Fitting a nanobody to molybdopterin converting factor

The site on molybdopterin converting factor poses a mixed chemical problem. Nonpolar side chains, which gain from burial, lie among charges and backbone groups, which need polar partners once water is displaced. The binding effects described here, like the structures, come from computation rather than measurement.

Target sequence: MEIQIISFGKISEFIAHQKLEISDISNTDELKAYLETSFPLLSNMKYKLSLNKDIVQENTAISNQDTVGIMPPFSGG

Starting nanobody: QVQLQESGGGLVQPGGSLRLSCAASGLIFSEHDFSWYRQAPGKERELVATTGSSGRYTQYADSVKGRFTISRDNAKNTVSLQMNSLKPEDTAVYYCNLIAVTERSLIDYWGQGTQVTVSS

Here is the predicted structure of the unmutated complex.
């Protein structure tokens, strides 16, 4: 499947806005593992994901053409 | 209230240049990433360029690389798009965009758009 990646703040310095083709990933927990393998700097920092503009609070299914945001955490959180 | 207002659009001949500007208010400008999008009639809105809040990140669509330059001025709360070597396919309404990150969601803010027409 293909997803859209949008990065924010300092994360944009090492993860560009891009389209990713993924094949063995179906949920946000699996996506986090993939991203930390692909971009090791994520493993050294706190960050949040969004799925179609909703901040991910729990493991959530991912569909083709979904938009995933990757961002630093915010103070209310 | 967050507000974005674009300016600088117009009619220009192929090969010409234009500089778009986006004034932002109602937010802490330096904390936000800003983007330019464009939409031609009958087409989907597409990303043109992004400038990151860190000051070290820019990204361009392949179709504009080497011709367009995005920049930001945190002191003046403005984002600009310098467009050189314009082509008829660059004709579109250009929109300034930011995405605000809240505790629970992302919120898109858009300007009204400014028309760019490239025609002889």
């Amino acid at each position: 499947m293909e997803i859209q990646i949008i990065s924010f703040g300092k994360i944009s310095e090492f993860i560009a806005h891009q389209k990713l083709e993924i094949s063995d990933i179906s949920n946000t927990d699996e996506l986090k593992a993939y991203l930390e393998t692909s971009f090791p700097l994520l493993s050294n920092m706190k960050y949040k994901l969004s799925l179609n503009k909703d901040i991910v609070q729990e493991n959530t299914a991912i569909s083709n053409q979904d938009t995933v945001g990757i961002m630093p955490p915010f103070s209310g959180g | 209230q967050v507000q974005l207002q674009e300016s600088g659009g117009g009619l220009v001949q192929p090969g010409g240049s234009l500089r778009l500007s986006c004034a932002a208010s109602g937010l802490i400008f330096s904390e936000h990433d800003f983007s330019w999008y464009r939409q031609a009639p009958g087409k989907e809105r597409e990303l043109v360029a992004t400038t990151g809040s860190s000051g070290r990140y820019t990204q361009y669509a392949d179709s504009v690389k080497g011709r367009f330059t995005i920049s930001r001025d945190n002191a003046k709360n403005t984002v600009s798009l310098q467009m050189n070597s314009l082509k008829p396919e660059d004709t579109a309404v250009y929109y300034c965009n930011l995405i605000a990150v809240t505790e629970r969601s992302l919120i898109d803010y858009w300007g009204q758009g400014t028309q760019v027409t490239v025609s002889s």

Numbering runs sequentially along each chain, not by an antibody scheme. Initially, the binder's CDR1 reaches target G9, CDR2 meets target S12, E13 and H17, and CDR3 covers target F8 and M71 while pairing with the backbone of K53 and I55. Each step makes swaps in the current lead, the best design so far, and is judged against it.

1. L106->I in CDR3 likely disfavors complex formation strongly. Binder L106 rests against target F8, S50, K53 and M71 and forms a backbone hydrogen bond with K53; the variant cannot be placed reliably. Isoleucine is equally nonpolar but branches closer to the backbone, so shape is the probable difficulty.

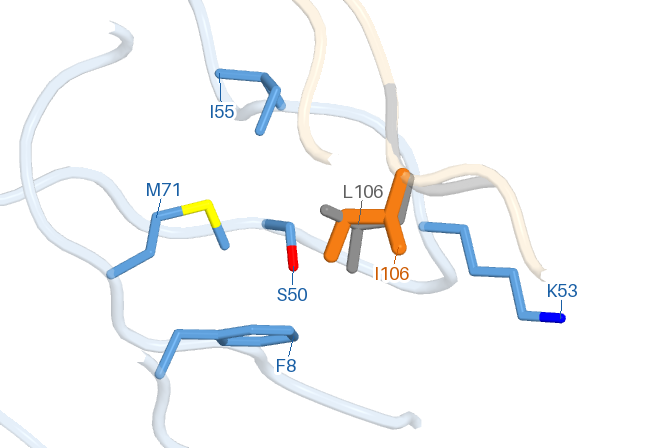
L106->I near target F8, S50, K53 and M71, with the old side chain gray, the new one orange and target residues blue. These views use one predicted model apiece and draw its polar contacts as dashes; only those that persist from model to model count as bonds in the text.

2. With Q59->T in CDR2 and T102->K in CDR3, the binder's predicted hold loosens greatly. Q59 lies against target H17 and hydrogen-bonds to its backbone, whereas T102 only grazes target I55. Threonine may be too short to replace glutamine, but no dependable structure emerges and either swap could be responsible.

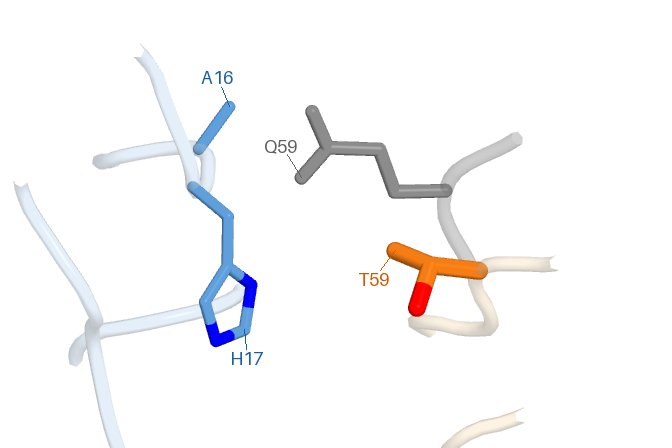
Q59->T beside target A16 and H17.

3. The variant with S53->N in CDR2 and E103->M and L106->I in CDR3 is predicted to bind far less tightly, and its position is uncertain. Binder S53 merely brushes target G9, as E103 does target I55 and Q57. Since L106->I alone causes a similar loss, little can be learned about its companions.

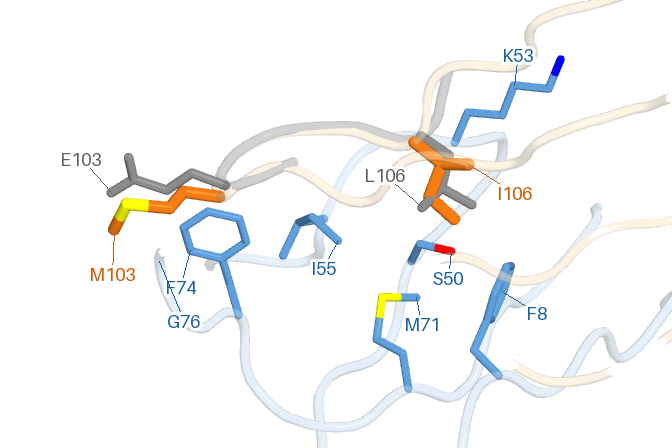
L106->I and E103->M, with target F8, K53, I55, M71 and F74.

4. V101->Y in CDR3 likely favors complex formation. Valine touches target F8 and M71; tyrosine keeps both, reaches F74 and hydrogen-bonds to the backbone of P72. A ring tipped with a hydroxyl plausibly suits this nonpolar patch with its polar edge. The variant becomes the current lead.

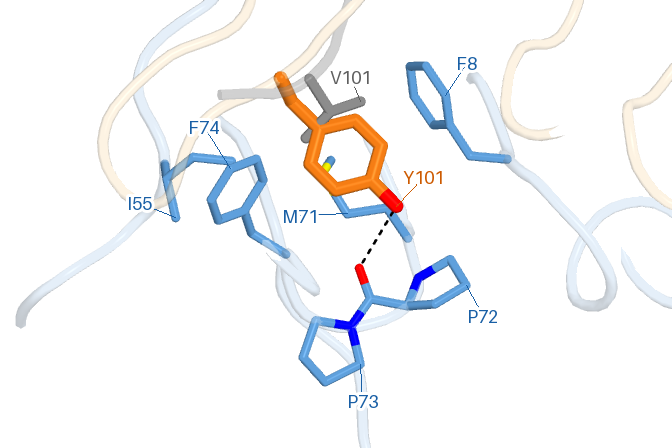
V101->Y among target F8, M71, P72 and F74.

5. With R104->W and L106->I, both in CDR3, the modelled hold loosens greatly. Both positions keep their backbone hydrogen bonds, to target I55 and K53 respectively. Position 106 trades contact with target M71 for F8, and binder D33 loses its hydrogen bond to the backbone of target G9. Step 1 makes isoleucine the likelier cause.

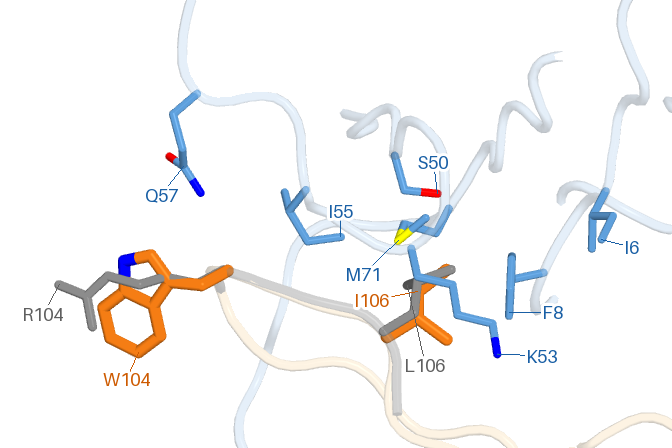
R104->W and L106->I, with target F8, K53, I55 and M71.

6. The variant combining E31->I in CDR1 with R104->W and L106->I is expected to bind much less tightly. Neither residue at 31 makes lasting contact. The backbone bonds persist, I106 adds target F8 while keeping M71, and binder Y57 gains contact with target E13. These contacts do not explain the loss, though L106->I again accompanies it.

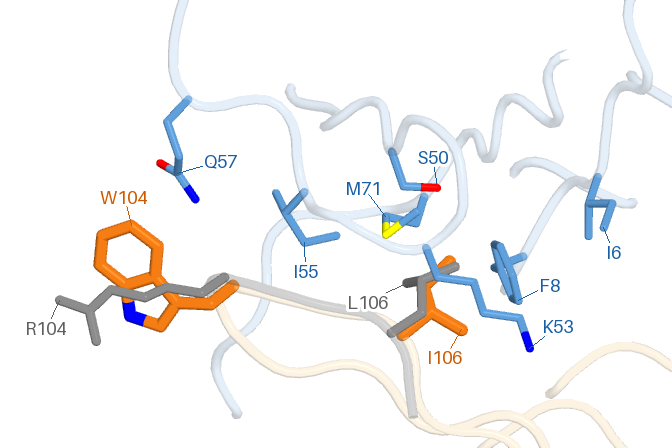
L106->I and R104->W, with target F8, S50, K53, I55 and M71.

7. Together, E31->I, I99->K in CDR3 and R104->W likely favor complex formation. I31 now settles against target F8 and P72, a nonpolar surface better suited to it than to glutamate. K99 keeps the contact with F8, presumably through its hydrocarbon stem, and W104 keeps the backbone bond to target I55. Binder D33 gains contact with F8 but loses its bond to G9, and binder S54 loses its bond to target E13. No single swap can take the credit, and all three enter the current lead.

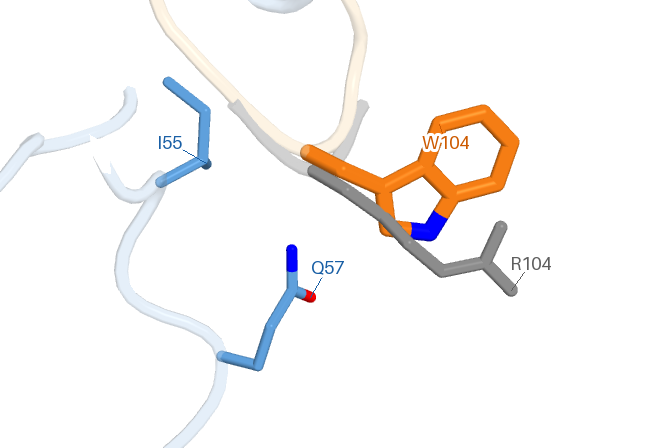
R104->W beside target I55 and Q57.

8. With F29->R in CDR1 and Y57->V in CDR2, the predicted hold loosens sharply, and no convincing complex forms. F29 only skims target F74, but Y57 lies across target S12, A16 and H17 and hydrogen-bonds to the H17 backbone. Valine probably cannot span that surface, although the arginine may also do harm.

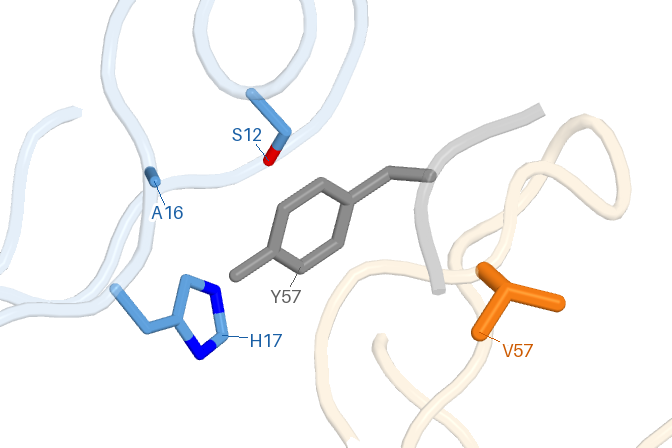
Y57->V near target S12, A16 and H17, with the variant laid onto the earlier design's pose.

9. The I31->L, Y101->F variant is predicted to bind far less tightly and has no trustworthy placement. Phenylalanine lacks the hydroxyl with which Y101 can bond to the backbone of target P72, and leucine alters the shape presented to F8 and P72. Either change may matter, conservative as both look.

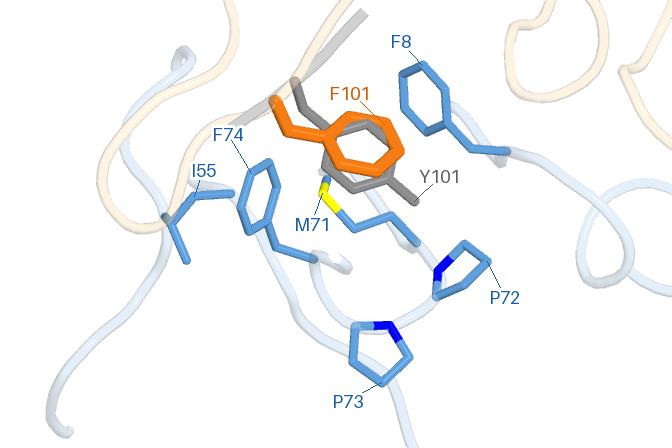
Y101->F among target F8, M71, P72 and F74.

10. I31->Y, Y101->W and T102->L together likely disfavor complex formation strongly. I31 and Y101 both meet target F8 and P72, while T102 lightly touches target I55 and F74. Enlarging all three may crowd this patch, but the variant's structure is too uncertain to show it.

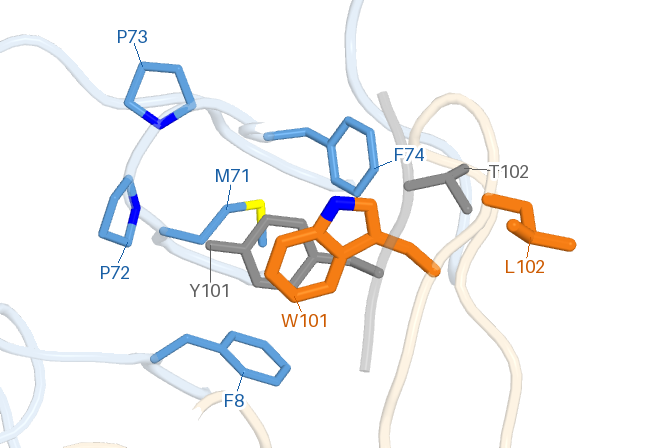
Y101->W and T102->L near target F8, M71, P72 and F74, with the variant laid onto the earlier design's pose.

11. With Y101->N and L106->W, the computed hold loosens greatly, leaving no settled binding arrangement. Asparagine removes the ring that covers target F8, M71 and F74, and tryptophan adds bulk where leucine fits against F8, S50 and K53. Lost coverage and crowding are both plausible causes.

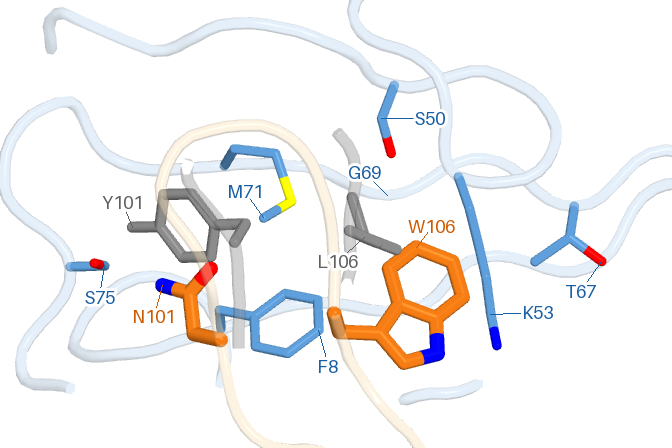
Y101->N and L106->W, with target F8, S50, K53 and M71.

12. The variant with D33->N in CDR1 and Q59->M is predicted to bind more tightly. N33 keeps the contact with target F8 and adds a hydrogen bond to the backbone of S7. M59 gives up glutamine's bond to the backbone of target H17 and hardly meets that residue. Meanwhile binder Y57 gains a further hydrogen bond to H17, and K99 reaches target I6. Both swaps join the current lead, their separate contributions unresolved by this step.

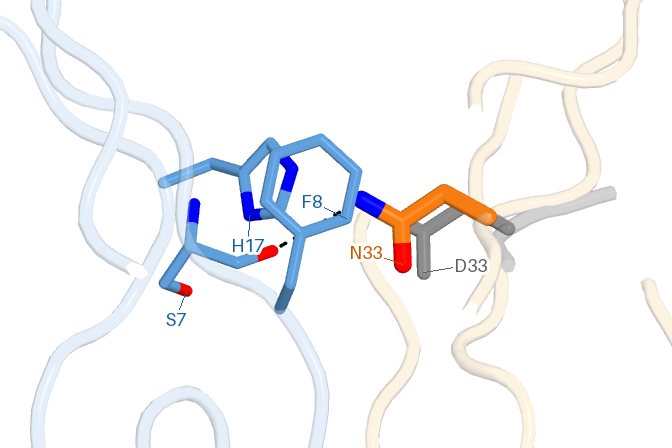
D33->N beside target S7, F8 and H17.

13. N33->Q, with S105->E and D108->N in CDR3, likely disfavors complex formation strongly, and the variant cannot be positioned with confidence. Glutamine may overreach the backbone of target S7. Position 105, marginally touching target K53, D54 and I55, brings a negative charge near D54, while N108 lacks the charge for the salt bridge to K53. Any of these could contribute.

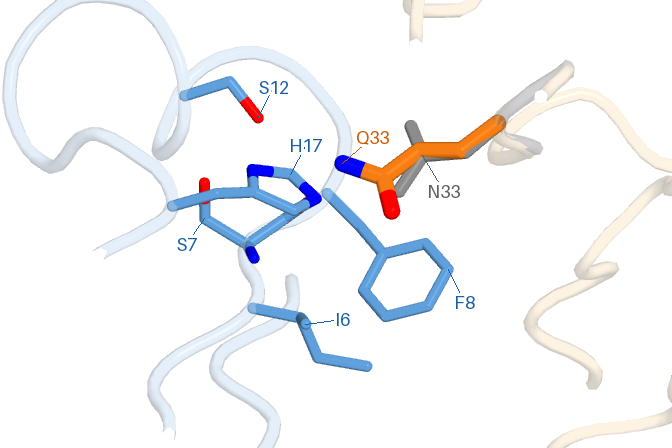
N33->Q near target S7 and F8, with the variant laid onto the earlier design's pose.

14. With I31->R, R56->S in CDR2 and D108->N, the expected hold loosens greatly. The swaps put a charge where isoleucine meets target F8 and P72, and remove the charges that pair R56 with target E13 and D108 with target K53. With no reliable structure, these costs cannot be separated.

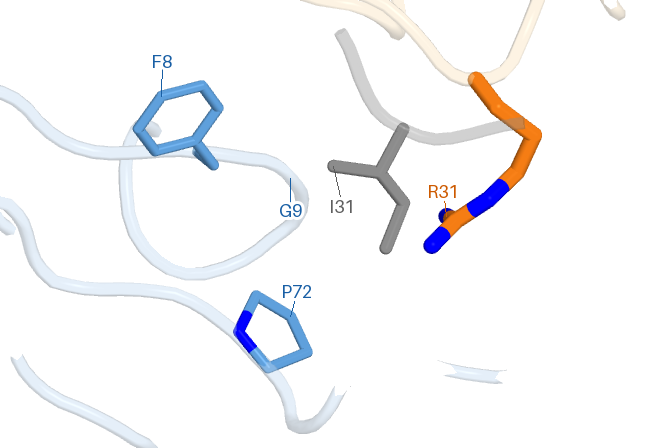
I31->R near target F8, G9 and P72, with the variant laid onto the earlier design's pose.

15. The S54->K variant, altered in CDR2, is predicted to bind about as tightly as the current lead. Serine scarcely reaches target E13, and lysine finds no steady partner despite that nearby acid. Binder M59 gains contact with target H17 while Y57 loses its added bond there. Position 54 seems peripheral, and serine stays.

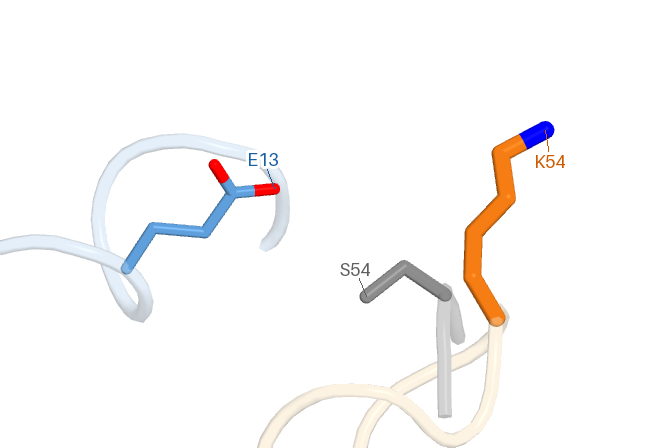
S54->K near target E13.

16. Y101->A with S105->N likely disfavors complex formation strongly, and no credible placement is found. Alanine can neither cover target F8, M71 and F74 nor reach the P72 backbone. Because S105 has only slight contact with target K53, D54 and I55, the missing tyrosine is the more probable cause.

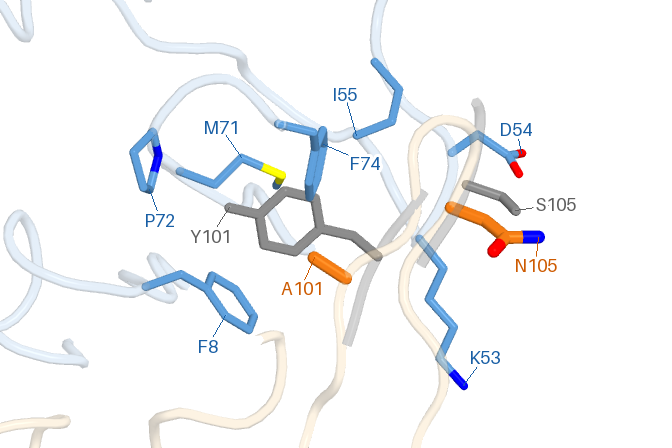
Y101->A and S105->N, with target F8, K53, D54, M71, P72 and F74.

17. With N33->D, the predicted hold loosens greatly. Aspartate still touches target F8 but loses the hydrogen bond to the S7 backbone. The two side chains are nearly equal in size, so the likely explanation is that asparagine can donate to a backbone carbonyl, whereas charged aspartate cannot. This lone reversal supports a real contribution from N33 in step 12.

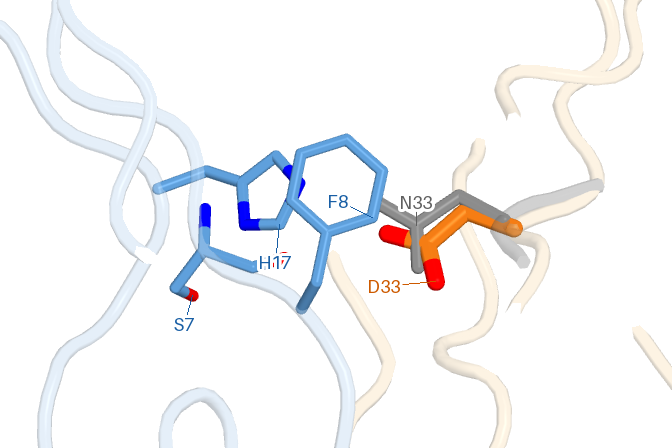
N33->D beside target S7, F8 and H17.

The best design overall is that of step 12, carrying E31->I, D33->N, Q59->M, I99->K, V101->Y and R104->W. It is predicted to bind far better than the starting nanobody, with a confidently modelled interface.

Final nanobody: QVQLQESGGGLVQPGGSLRLSCAASGLIFSIHNFSWYRQAPGKERELVATTGSSGRYTMYADSVKGRFTISRDNAKNTVSLQMNSLKPEDTAVYYCNLKAYTEWSLIDYWGQGTQVTVSS

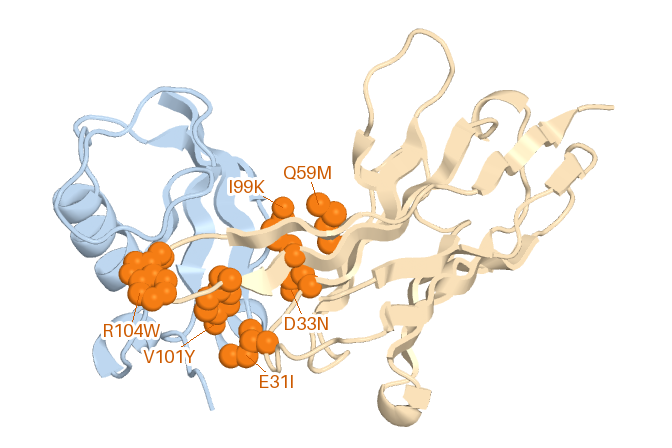
The whole final complex, with the target pale blue, the binder pale orange and side chains that differ from the start as orange spheres.

The predictions favor a binder that surrounds target F8 with close-fitting side chains and satisfies the backbone nearby. The clearest preferences, each supported by a lone swap, are tyrosine at 101 for target F8, M71, F74 and the P72 backbone; leucine at 106 for F8, S50 and K53; and asparagine at 33 for the S7 backbone.

Combined swaps give weaker support to a nonpolar isoleucine at 31, a long side chain at 99 against target I6 and F8, tyrosine at 57 across S12, A16 and H17, and the charges of R56 and D108 opposite target E13 and K53. Binder positions 104 and 106 also pair through their backbones with target I55 and K53.

The predictions disfavor isoleucine at 106 and aspartate at 33 in the final design. They also caution against replacing Y101 or Y57, or removing the salt bridges, although the losses there arise alongside other swaps.